# Nanobody substitutions against a beta-lactamase hydrolase-like protein

The target is the beta-lactamase hydrolase-like protein phosphatase-like domain-containing protein.

Target sequence: MDIRQVDDNYSVSGQIEPDDVRDIAAEGFRTIICNRPDGEGGPEQPEFSEIARVAEKAGLATYYIPVVGGQLTQEDVDAMAAALDEAEGPILGYCRSGARSTNIYGIVQQQKRG

Starting nanobody, numbered sequentially rather than by an antibody scheme: QVQLVETGGGLVQAGGSLRLSCAASGNTSSIHLMGWFRQAPGKQRELVAAIFSSGGTFYADSVKGRFTISRDNTKGSVYLQMNSLKPEDTAVYYCAAFVIGRGSGAQFYWGRGTQVTVSS

A model of the two together, with the target as the first chain:
Amino acid sequence: MDIRQVDDNYSVSGQIEPDDVRDIAAEGFRTIICNRPDGEGGPEQPEFSEIARVAEKAGLATYYIPVVGGQLTQEDVDAMAAALDEAEGPILGYCRSGARSTNIYGIVQQQKRG
Amino acid sequence: QVQLVETGGGLVQAGGSLRLSCAASGNTSSIHLMGWFRQAPGKQRELVAAIFSSGGTFYADSVKGRFTISRDNTKGSVYLQMNSLKPEDTAVYYCAAFVIGRGSGAQFYWGRGTQVTVSS
């Protein structure tokens, strides 16, 4: 699990596994946001619902905001902005590589500062 | 570390087209995304379009299908092709670059802006 910090409140990673949730909680994260659509990586990809179930048992909030690669929409940005306003940090966003999770965060942050 | 220079603004009739250019220089390999914002008089600045280092794009709903963002990787330049322009597109257009991992909050750079005026 390769977590990369974006700022004081937001970090990203590639795909996580249910077994990673314990370590994520121990790192101090309070929220997990999934930006990877279920099924994208085939049967080897954990379903978001399984990660969410384990995370919630560990006291973490979860959000499912799937972003199709290469097609970031205003609806995606609006959903992510709402989640970021509501969520308790530190926040971990993930997708296949972390790139989409970084991109959508950057858009939301630029809109706020604009 | 990153310098942005905009060109291509001007006066155009409704239904017309303009192409904005943004030349980036300096440490351009650290840029995660580049985009165009616009600010109309009395309004807040809004993101119009963005292009990520991965090649993916974002468009605001108000311009989708009319505007196209593109990048020339060899020059580090970003372009905004604006077609079917409307008076509502009148604004100062700013190029911006977003650099990740430089502390808390967004790390971004702005150009000086270029005026686009669409007459009816």
């Amino acid at each position: 699990m390769d977590i990369r910090q974006v700022d004081d409140n937001y970090s990203v990673s590639g795909q996580i596994e249910p077994d990673d949730v314990r370590d994520i909680a121990a790192e101090g994260f309070r929220t997990i946001i999934c930006n990877r659509p279920d099924g994208e990586g085939g049967p080897e990809q954990p379903e978001f619902s399984e990660i969410a179930r384990v995370a919630e048992k560990a006291g973490l909030a979860t959000y499912y905001i799937p972003v199709v690669g290469g097609q970031l929409t205003q609806e995606d940005v609006d959903a992510m902005a709402a989640a970021l306003d509501e969520a308790e940090g530190p926040i971990l966003g993930y997708c296949r590589s972390g790139a989409r999770s970084t991109n959508i965060y950057g858009i939301v942050q630029q809109q706020k500062r604009g | 570390q990153v310098q942005l220079v905009e060109t291509g603004g001007g006066l155009v009739q409704a239904g017309g087209s303009l192409r904005l250019s943004c030349a980036a220089s300096g440490n351009t390999s650290s840029i995660h995304l580049m985009g165009w914002f616009r600010q109309a008089p009395g309004k807040q600045r809004e993101l119009v379009a963005a292009i990520f280092s991965s090649g993916g794009t974002f468009y605001a709903d108000s311009v989708k299908g009319r505007f196209t963002i593109s990048r020339d990787n060899t020059k580090g330049s970003v372009y905004l092709q604006m077609n079917s322009l409307k008076p509502e597109d009148t604004a100062v257009y700013y190029c911006a670059a977003f650099v990740i991992g430089r502390g808390s909050g967004a790390q971004f750079y702005w150009g000086r802006g270029t005026q686009v005026t669409v007459s009816s």

All structures and binding changes here are computational predictions, unconfirmed by measurement.

## Step 1: phenylalanine 98 to glutamine

The template, meaning the best binder so far, is initially the starting nanobody. How does glutamine fare at its CDR3 position 98?

Result: The variant underperforms in silico and is dropped. Phe98 rests against target Gly106 and Gln110, whereas the variant cannot be placed reliably. A flexible amide may cover this helical surface less well than a flat ring.

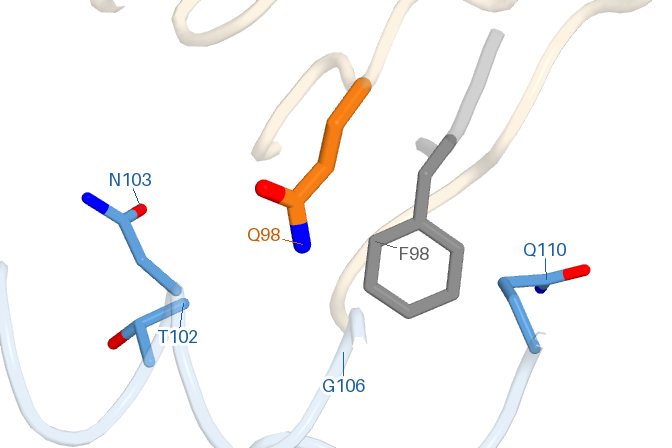
Phenylalanine 98 to glutamine near target Thr102, Asn103, Gly106 and Gln110, with the old side chain gray, the new one orange and target residues blue. Here and below, any dashes link polar atoms that lie close in one sampled model; a bond that most other predictions lack is treated as absent in the text.

## Step 2: phenylalanine 98 to glutamine, phenylalanine 108 to methionine

What happens when both CDR3 rings are replaced?

Result: The pair underperforms the template in silico. Phe98's contacts and Phe108's contact with target Arg113 give way to an uncertain binding mode. Gln98 already does this alone, so methionine's effect is unclear.

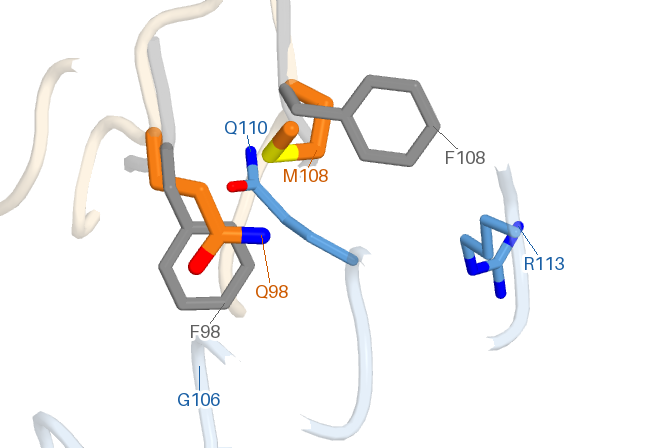
Phenylalanine 98 to glutamine and phenylalanine 108 to methionine, overlaid on the earlier pose, near target Gly106, Gln110 and Arg113.

## Step 3: phenylalanine 52 to leucine

How does leucine compare with a ring in CDR2?

Result: In silico, leucine underperforms, and Phe52 stays. The ring spans target Leu72, Asn103 and Ile107, while the variant has no dependable placement. Hydrophobicity alone seems insufficient here.

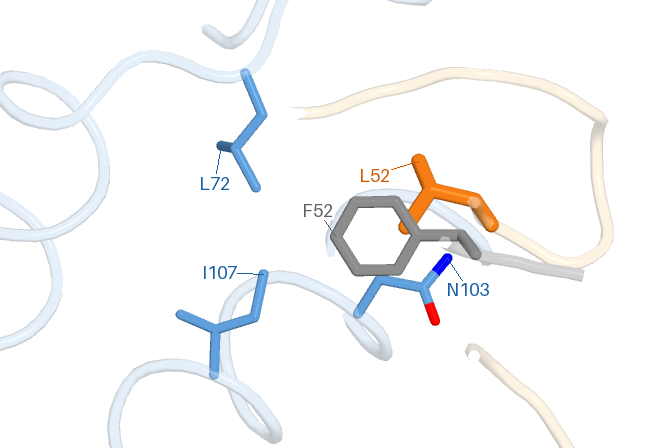
Phenylalanine 52 to leucine near target Leu72, Asn103 and Ile107.

## Step 4: glycine 105 to leucine

What does adding a side chain here in CDR3 do?

Result: This variant outperforms in silico and becomes the template. Gly105 grazes target Asp7, and Leu105 only brushes Val6 and Asp8. Such faint contacts explain little, though replacing glycine may stiffen the loop.

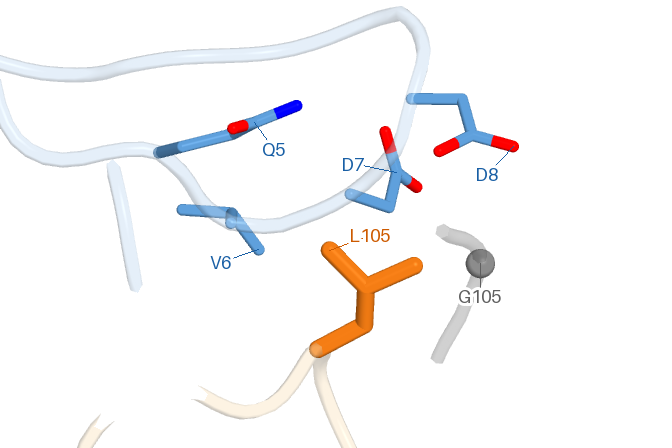
Glycine 105 to leucine, with the old binder overlaid on the new pose, near target Gln5, Val6, Asp7 and Asp8.

## Step 5: alanine 106 to tyrosine

How does a large ring fare at the neighboring CDR3 position?

Result: Tyrosine underperforms in silico and is set aside. Ala106 lies against target Val6 and forms a backbone-to-backbone hydrogen bond with it. Tyr106 reaches Val6, Asp7, Gln109 and Arg113 but lacks that bond. Binder Phe37 and Leu47 also lose target Gln111, and Phe108 loses Gln109, suggesting that the bulk disturbs the fit.

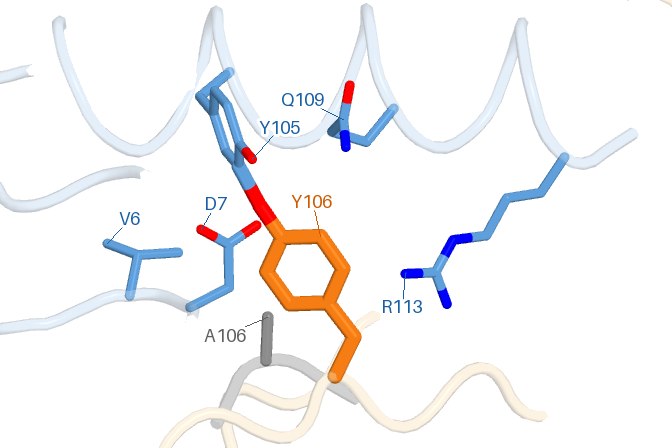
Alanine 106 to tyrosine near target Val6, Asp7, Tyr105, Gln109 and Arg113.

## Step 6: phenylalanine 108 to histidine

What follows from a smaller, more polar ring in CDR3?

Result: The template holds, as histidine underperforms in silico. Phe108 leans on target Gln109, Gln110 and Arg113, but with His108 the docking is uncertain. The nonpolar portions of those long side chains probably suit phenylalanine better.

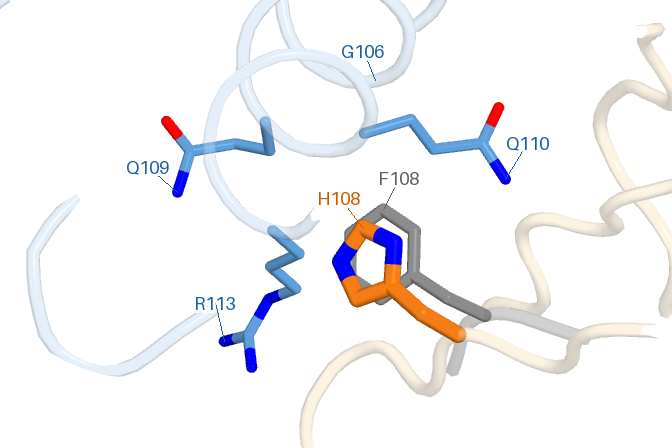
Phenylalanine 108 to histidine near target Gly106, Gln109, Gln110 and Arg113.

## Step 7: leucine 33 to glutamine, phenylalanine 98 to histidine

How do polar replacements in CDR1 and CDR3 fare together?

Result: They underperform by a wide margin in silico and are discarded. In the template, Leu33 touches target Asn103 and Phe98 covers Gly106. The variant yields no trustworthy arrangement, and the two effects cannot be separated.

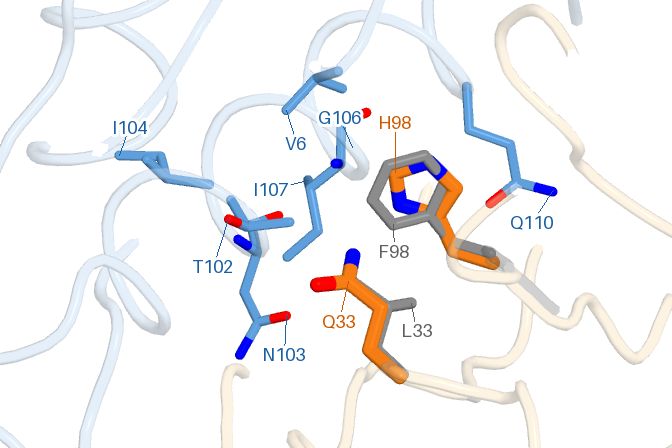
Leucine 33 to glutamine and phenylalanine 98 to histidine, overlaid on the earlier pose, near target Asn103, Gly106 and Ile107.

## Step 8: glycine 56 to leucine, alanine 96 to aspartate

What comes of adding bulk in CDR2 and charge in CDR3?

Result: The combination underperforms in silico and is not kept. Leu56 firms up a faint contact with target Gly70, and Asp96 turns a light touch on Gln110 into a hydrogen bond. However, binder Ile100 loses target Val6 and Trp110 loses Gln110. These losses may outweigh the gains, though neither substitution is tested alone.

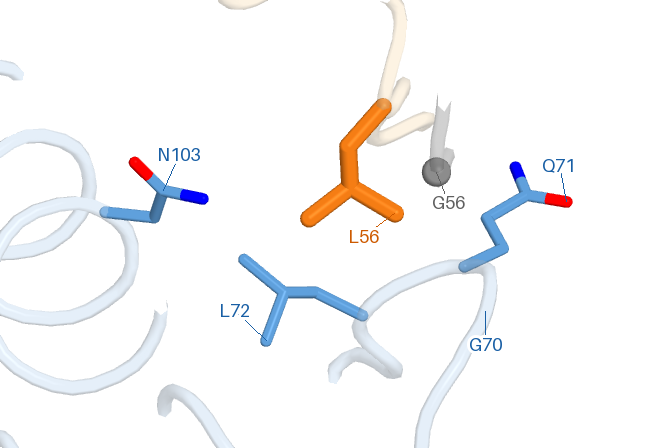
Glycine 56 to leucine near target Gly70, Gln71, Leu72 and Asn103.

## Step 9: serine 54 to aspartate

How does a negative charge fare here in CDR2?

Result: Aspartate outperforms serine in silico and joins the template. Ser54 has no consistent partner, whereas Asp54 hydrogen bonds to target Asn103. A carboxylate is a good acceptor for an asparagine amide, which plausibly explains the gain.

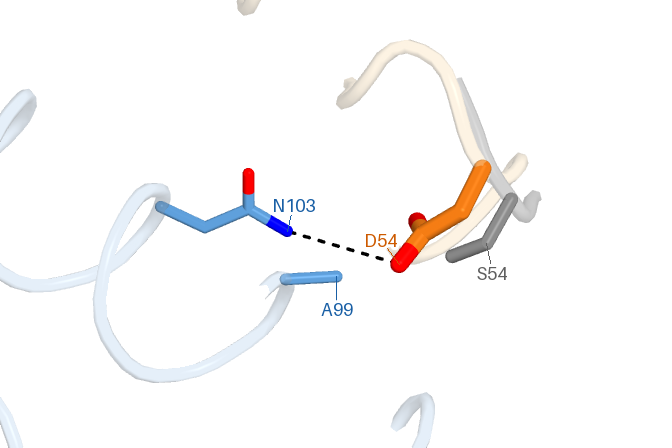
Serine 54 to aspartate near target Ala99 and Asn103.

## Step 10: isoleucine 100 to proline

What does proline do at this point in CDR3?

Result: In silico it underperforms heavily, so Ile100 remains. Isoleucine nestles against target Val6, but the proline variant cannot be positioned with confidence. Proline's shorter reach and constrained backbone could both be responsible.

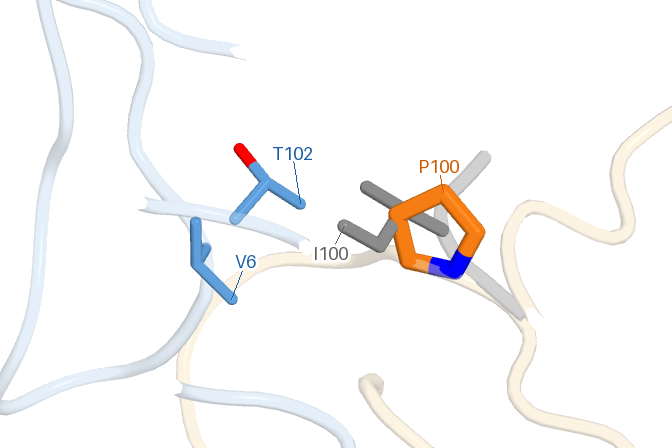
Isoleucine 100 to proline, overlaid on the earlier pose, near target Val6 and Thr102.

## Step 11: aspartate 54 to glycine

What happens without a side chain at this CDR2 position?

Result: Glycine underperforms in silico, and Asp54 is retained. The hydrogen bond to target Asn103 disappears with no lasting contact in its place, supporting the idea that aspartate contributes through this bond.

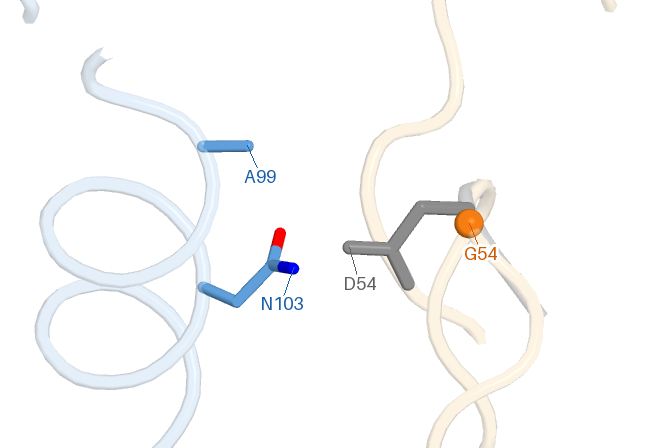
Aspartate 54 to glycine near target Ala99 and Asn103.

## Step 12: phenylalanine 52 to leucine

How does this CDR2 substitution fare with Asp54 and Leu105 present?

Result: It greatly underperforms in silico and is again dropped. Leu52 keeps target Leu72 and Asn103 but misses Ile107. Binder Leu33 shifts from target Gly106 to Asn103, Leu47 loses Gln111, and Ser53 replaces Asp54 in hydrogen bonding to Asn103. The ring's span appears to hold the surrounding contacts in place.

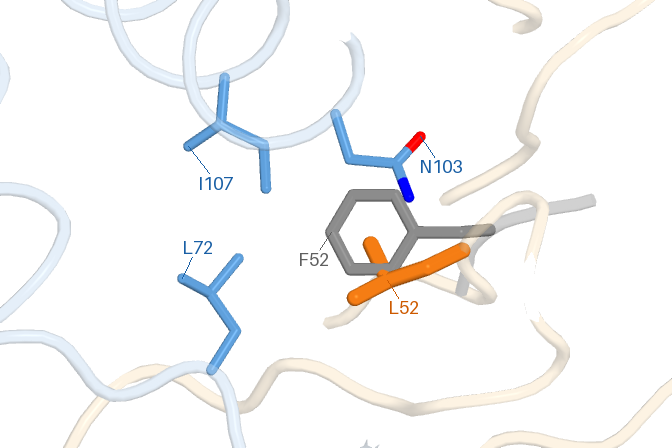
Phenylalanine 52 to leucine near target Leu72, Asn103 and Ile107.

## Step 13: phenylalanine 58 to asparagine

How does a small amide compare with the other CDR2 ring?

Result: Asparagine underperforms sharply in silico, leaving the template unchanged. Phe58 covers target Leu72, Thr73, Gln74, Val77 and Ile107, while the variant's placement is unresolved. Asparagine is probably too small and polar for this largely hydrophobic patch.

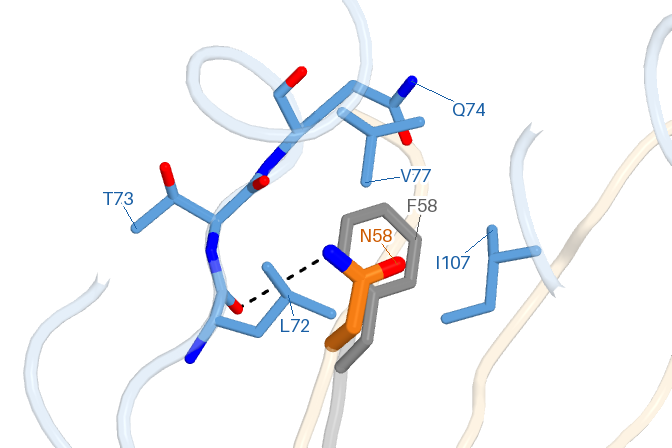
Phenylalanine 58 to asparagine near target Leu72, Thr73, Gln74, Val77 and Ile107.

## Step 14: leucine 33 to serine, phenylalanine 52 to proline

What is the effect of smaller residues in both CDR1 and CDR2?

Result: This pair badly underperforms in silico and is set aside. Leu33 meets target Gly106 and Ile107, and Phe52 meets Leu72, Asn103 and Ile107. The variant has no credible docking. Steps 3 and 12 make the lost ring a suspect, but this step cannot assign the cause.

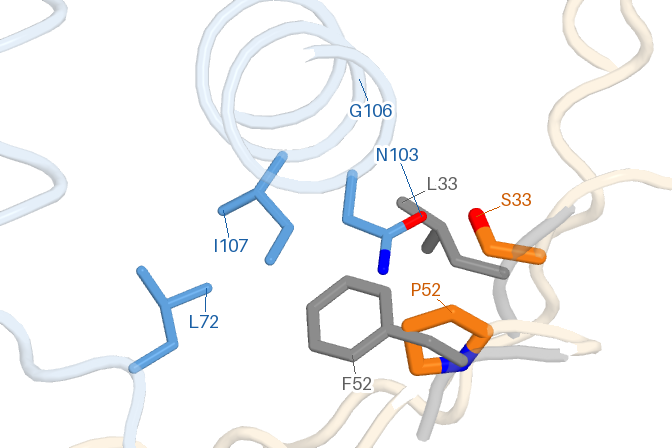
Leucine 33 to serine and phenylalanine 52 to proline near target Leu72, Asn103, Gly106 and Ile107.

## Step 15: histidine 32 to asparagine, isoleucine 100 to leucine

How do these CDR1 and CDR3 substitutions fare together?

Result: The pair outperforms in silico, and both enter the template. His32 rests on target Thr102, whereas Asn32 only skims Thr102 and Asn103. Leu100 keeps isoleucine's contact with Val6. Binder Arg45 loses target Gly114, and Asp54 loses its bond to Asn103. The contacts do not explain the gain, and neither substitution can be credited alone.

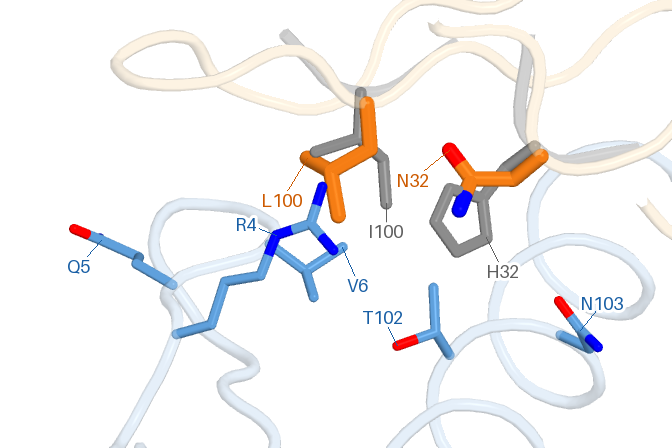
Histidine 32 to asparagine and isoleucine 100 to leucine near target Val6, Thr102 and Asn103.

## Step 16: phenylalanine 108 to tyrosine

What does a hydroxyl on this CDR3 ring do?

Result: Tyrosine underperforms by far in silico, so Phe108 stays. Tyr108 keeps target Gln109 and Arg113 and hydrogen bonds to Gln109's backbone, but loses Gln110. Binder Leu47 gains target Thr102, and Gly103 gains a backbone hydrogen bond to Asp8. The hydroxyl may draw the ring out of its preferred seat, at a cost the new bonds do not repay.

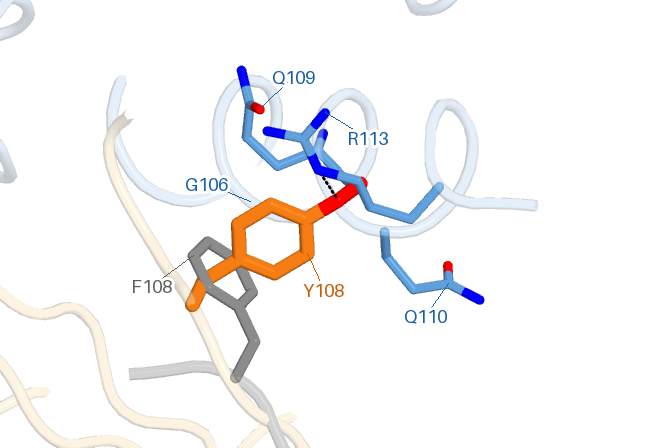
Phenylalanine 108 to tyrosine near target Gly106, Gln109, Gln110 and Arg113.

## Step 17: phenylalanine 98 to tyrosine

How does the same substitution fare at CDR3 position 98?

Result: In silico, the variant falls far short, underperforming the template, which is kept. Phe98 lies on target Thr102 and Gly106, but with Tyr98 the binding mode is doubtful. Together with the glutamine result, this suggests that the site disfavors polar groups.

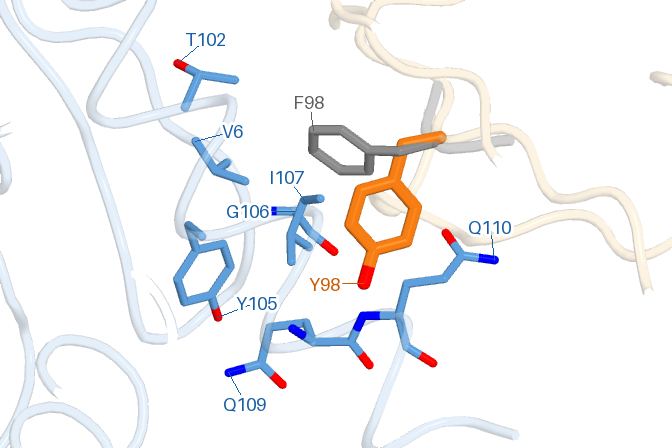
Phenylalanine 98 to tyrosine, overlaid on the earlier pose, near target Thr102, Gly106 and Gln110.

## Step 18: leucine 105 to aspartate

How does a negative charge fare here in CDR3?

Result: Aspartate strongly underperforms in silico, and Leu105 is kept. Both residues touch target Asp7, but Asp105 also sits close to the like-charged Asp8, and the binder shifts position. Charge repulsion is the likely cause.

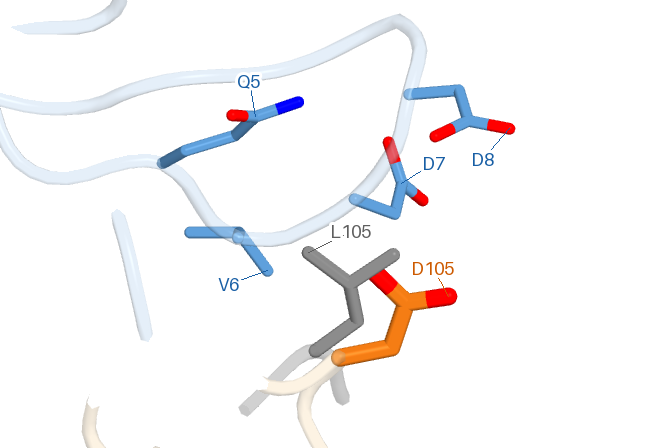
Leucine 105 to aspartate near target Gln5, Val6, Asp7 and Asp8.

## Step 19: leucine 33 to serine

What does this CDR1 substitution do on its own?

Result: Serine outperforms leucine in silico and is adopted. Leu33 touches target Gly106, while Ser33 makes no persistent contact. Binder Asp54 regains its hydrogen bond to target Asn103, and Phe108 now reaches Gly106. The smaller residue may let other side chains settle. This also points toward Pro52 as the problem in step 14, although the template has since changed.

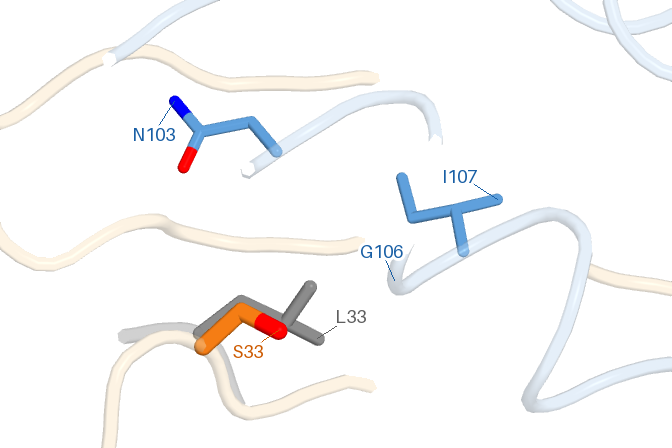
Leucine 33 to serine near target Asn103, Gly106 and Ile107.

## The final design

The step 19 variant is the best overall and far outperforms the starting nanobody in silico, with a confidently predicted interface. It carries the new residues Asn32, Ser33, Asp54, Leu100 and Leu105.

Final sequence: QVQLVETGGGLVQAGGSLRLSCAASGNTSSINSMGWFRQAPGKQRELVAAIFSDGGTFYADSVKGRFTISRDNTKGSVYLQMNSLKPEDTAVYYCAAFVLGRGSLAQFYWGRGTQVTVSS

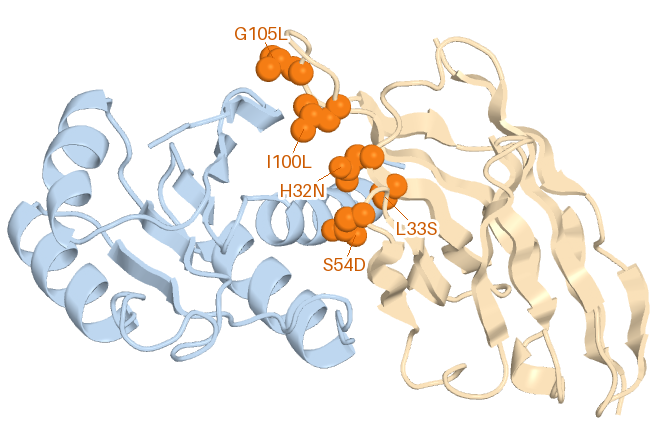
The final complex, with the target pale blue, the binder pale orange and side chains that differ from the start as orange spheres.

## What this target wants from a binder

The predictions favor phenylalanine at binder positions 52, 58, 98 and 108. Phe52 and Phe58 cover the patch around target Leu72 and Ile107, while Phe98 and Phe108 lie along the helix from Thr102 to Arg113. Binder framework residues Phe37, Leu47 and Trp110 add packing on that helix.

Target Asn103 suits small polar partners, here binder Asn32 and Asp54, with a small residue at 33. Near the target's N-terminal strand, the predictions favor leucine at 105, an aliphatic side chain at 100, and alanine at 106, whose backbone pairs with target Val6.

They disfavor shrinking the phenylalanines or making them more polar, even with tyrosine, as well as proline at 100, bulk at 106 and negative charge beside target Asp7 and Asp8. New hydrogen bonds appear not to pay when existing packing is lost.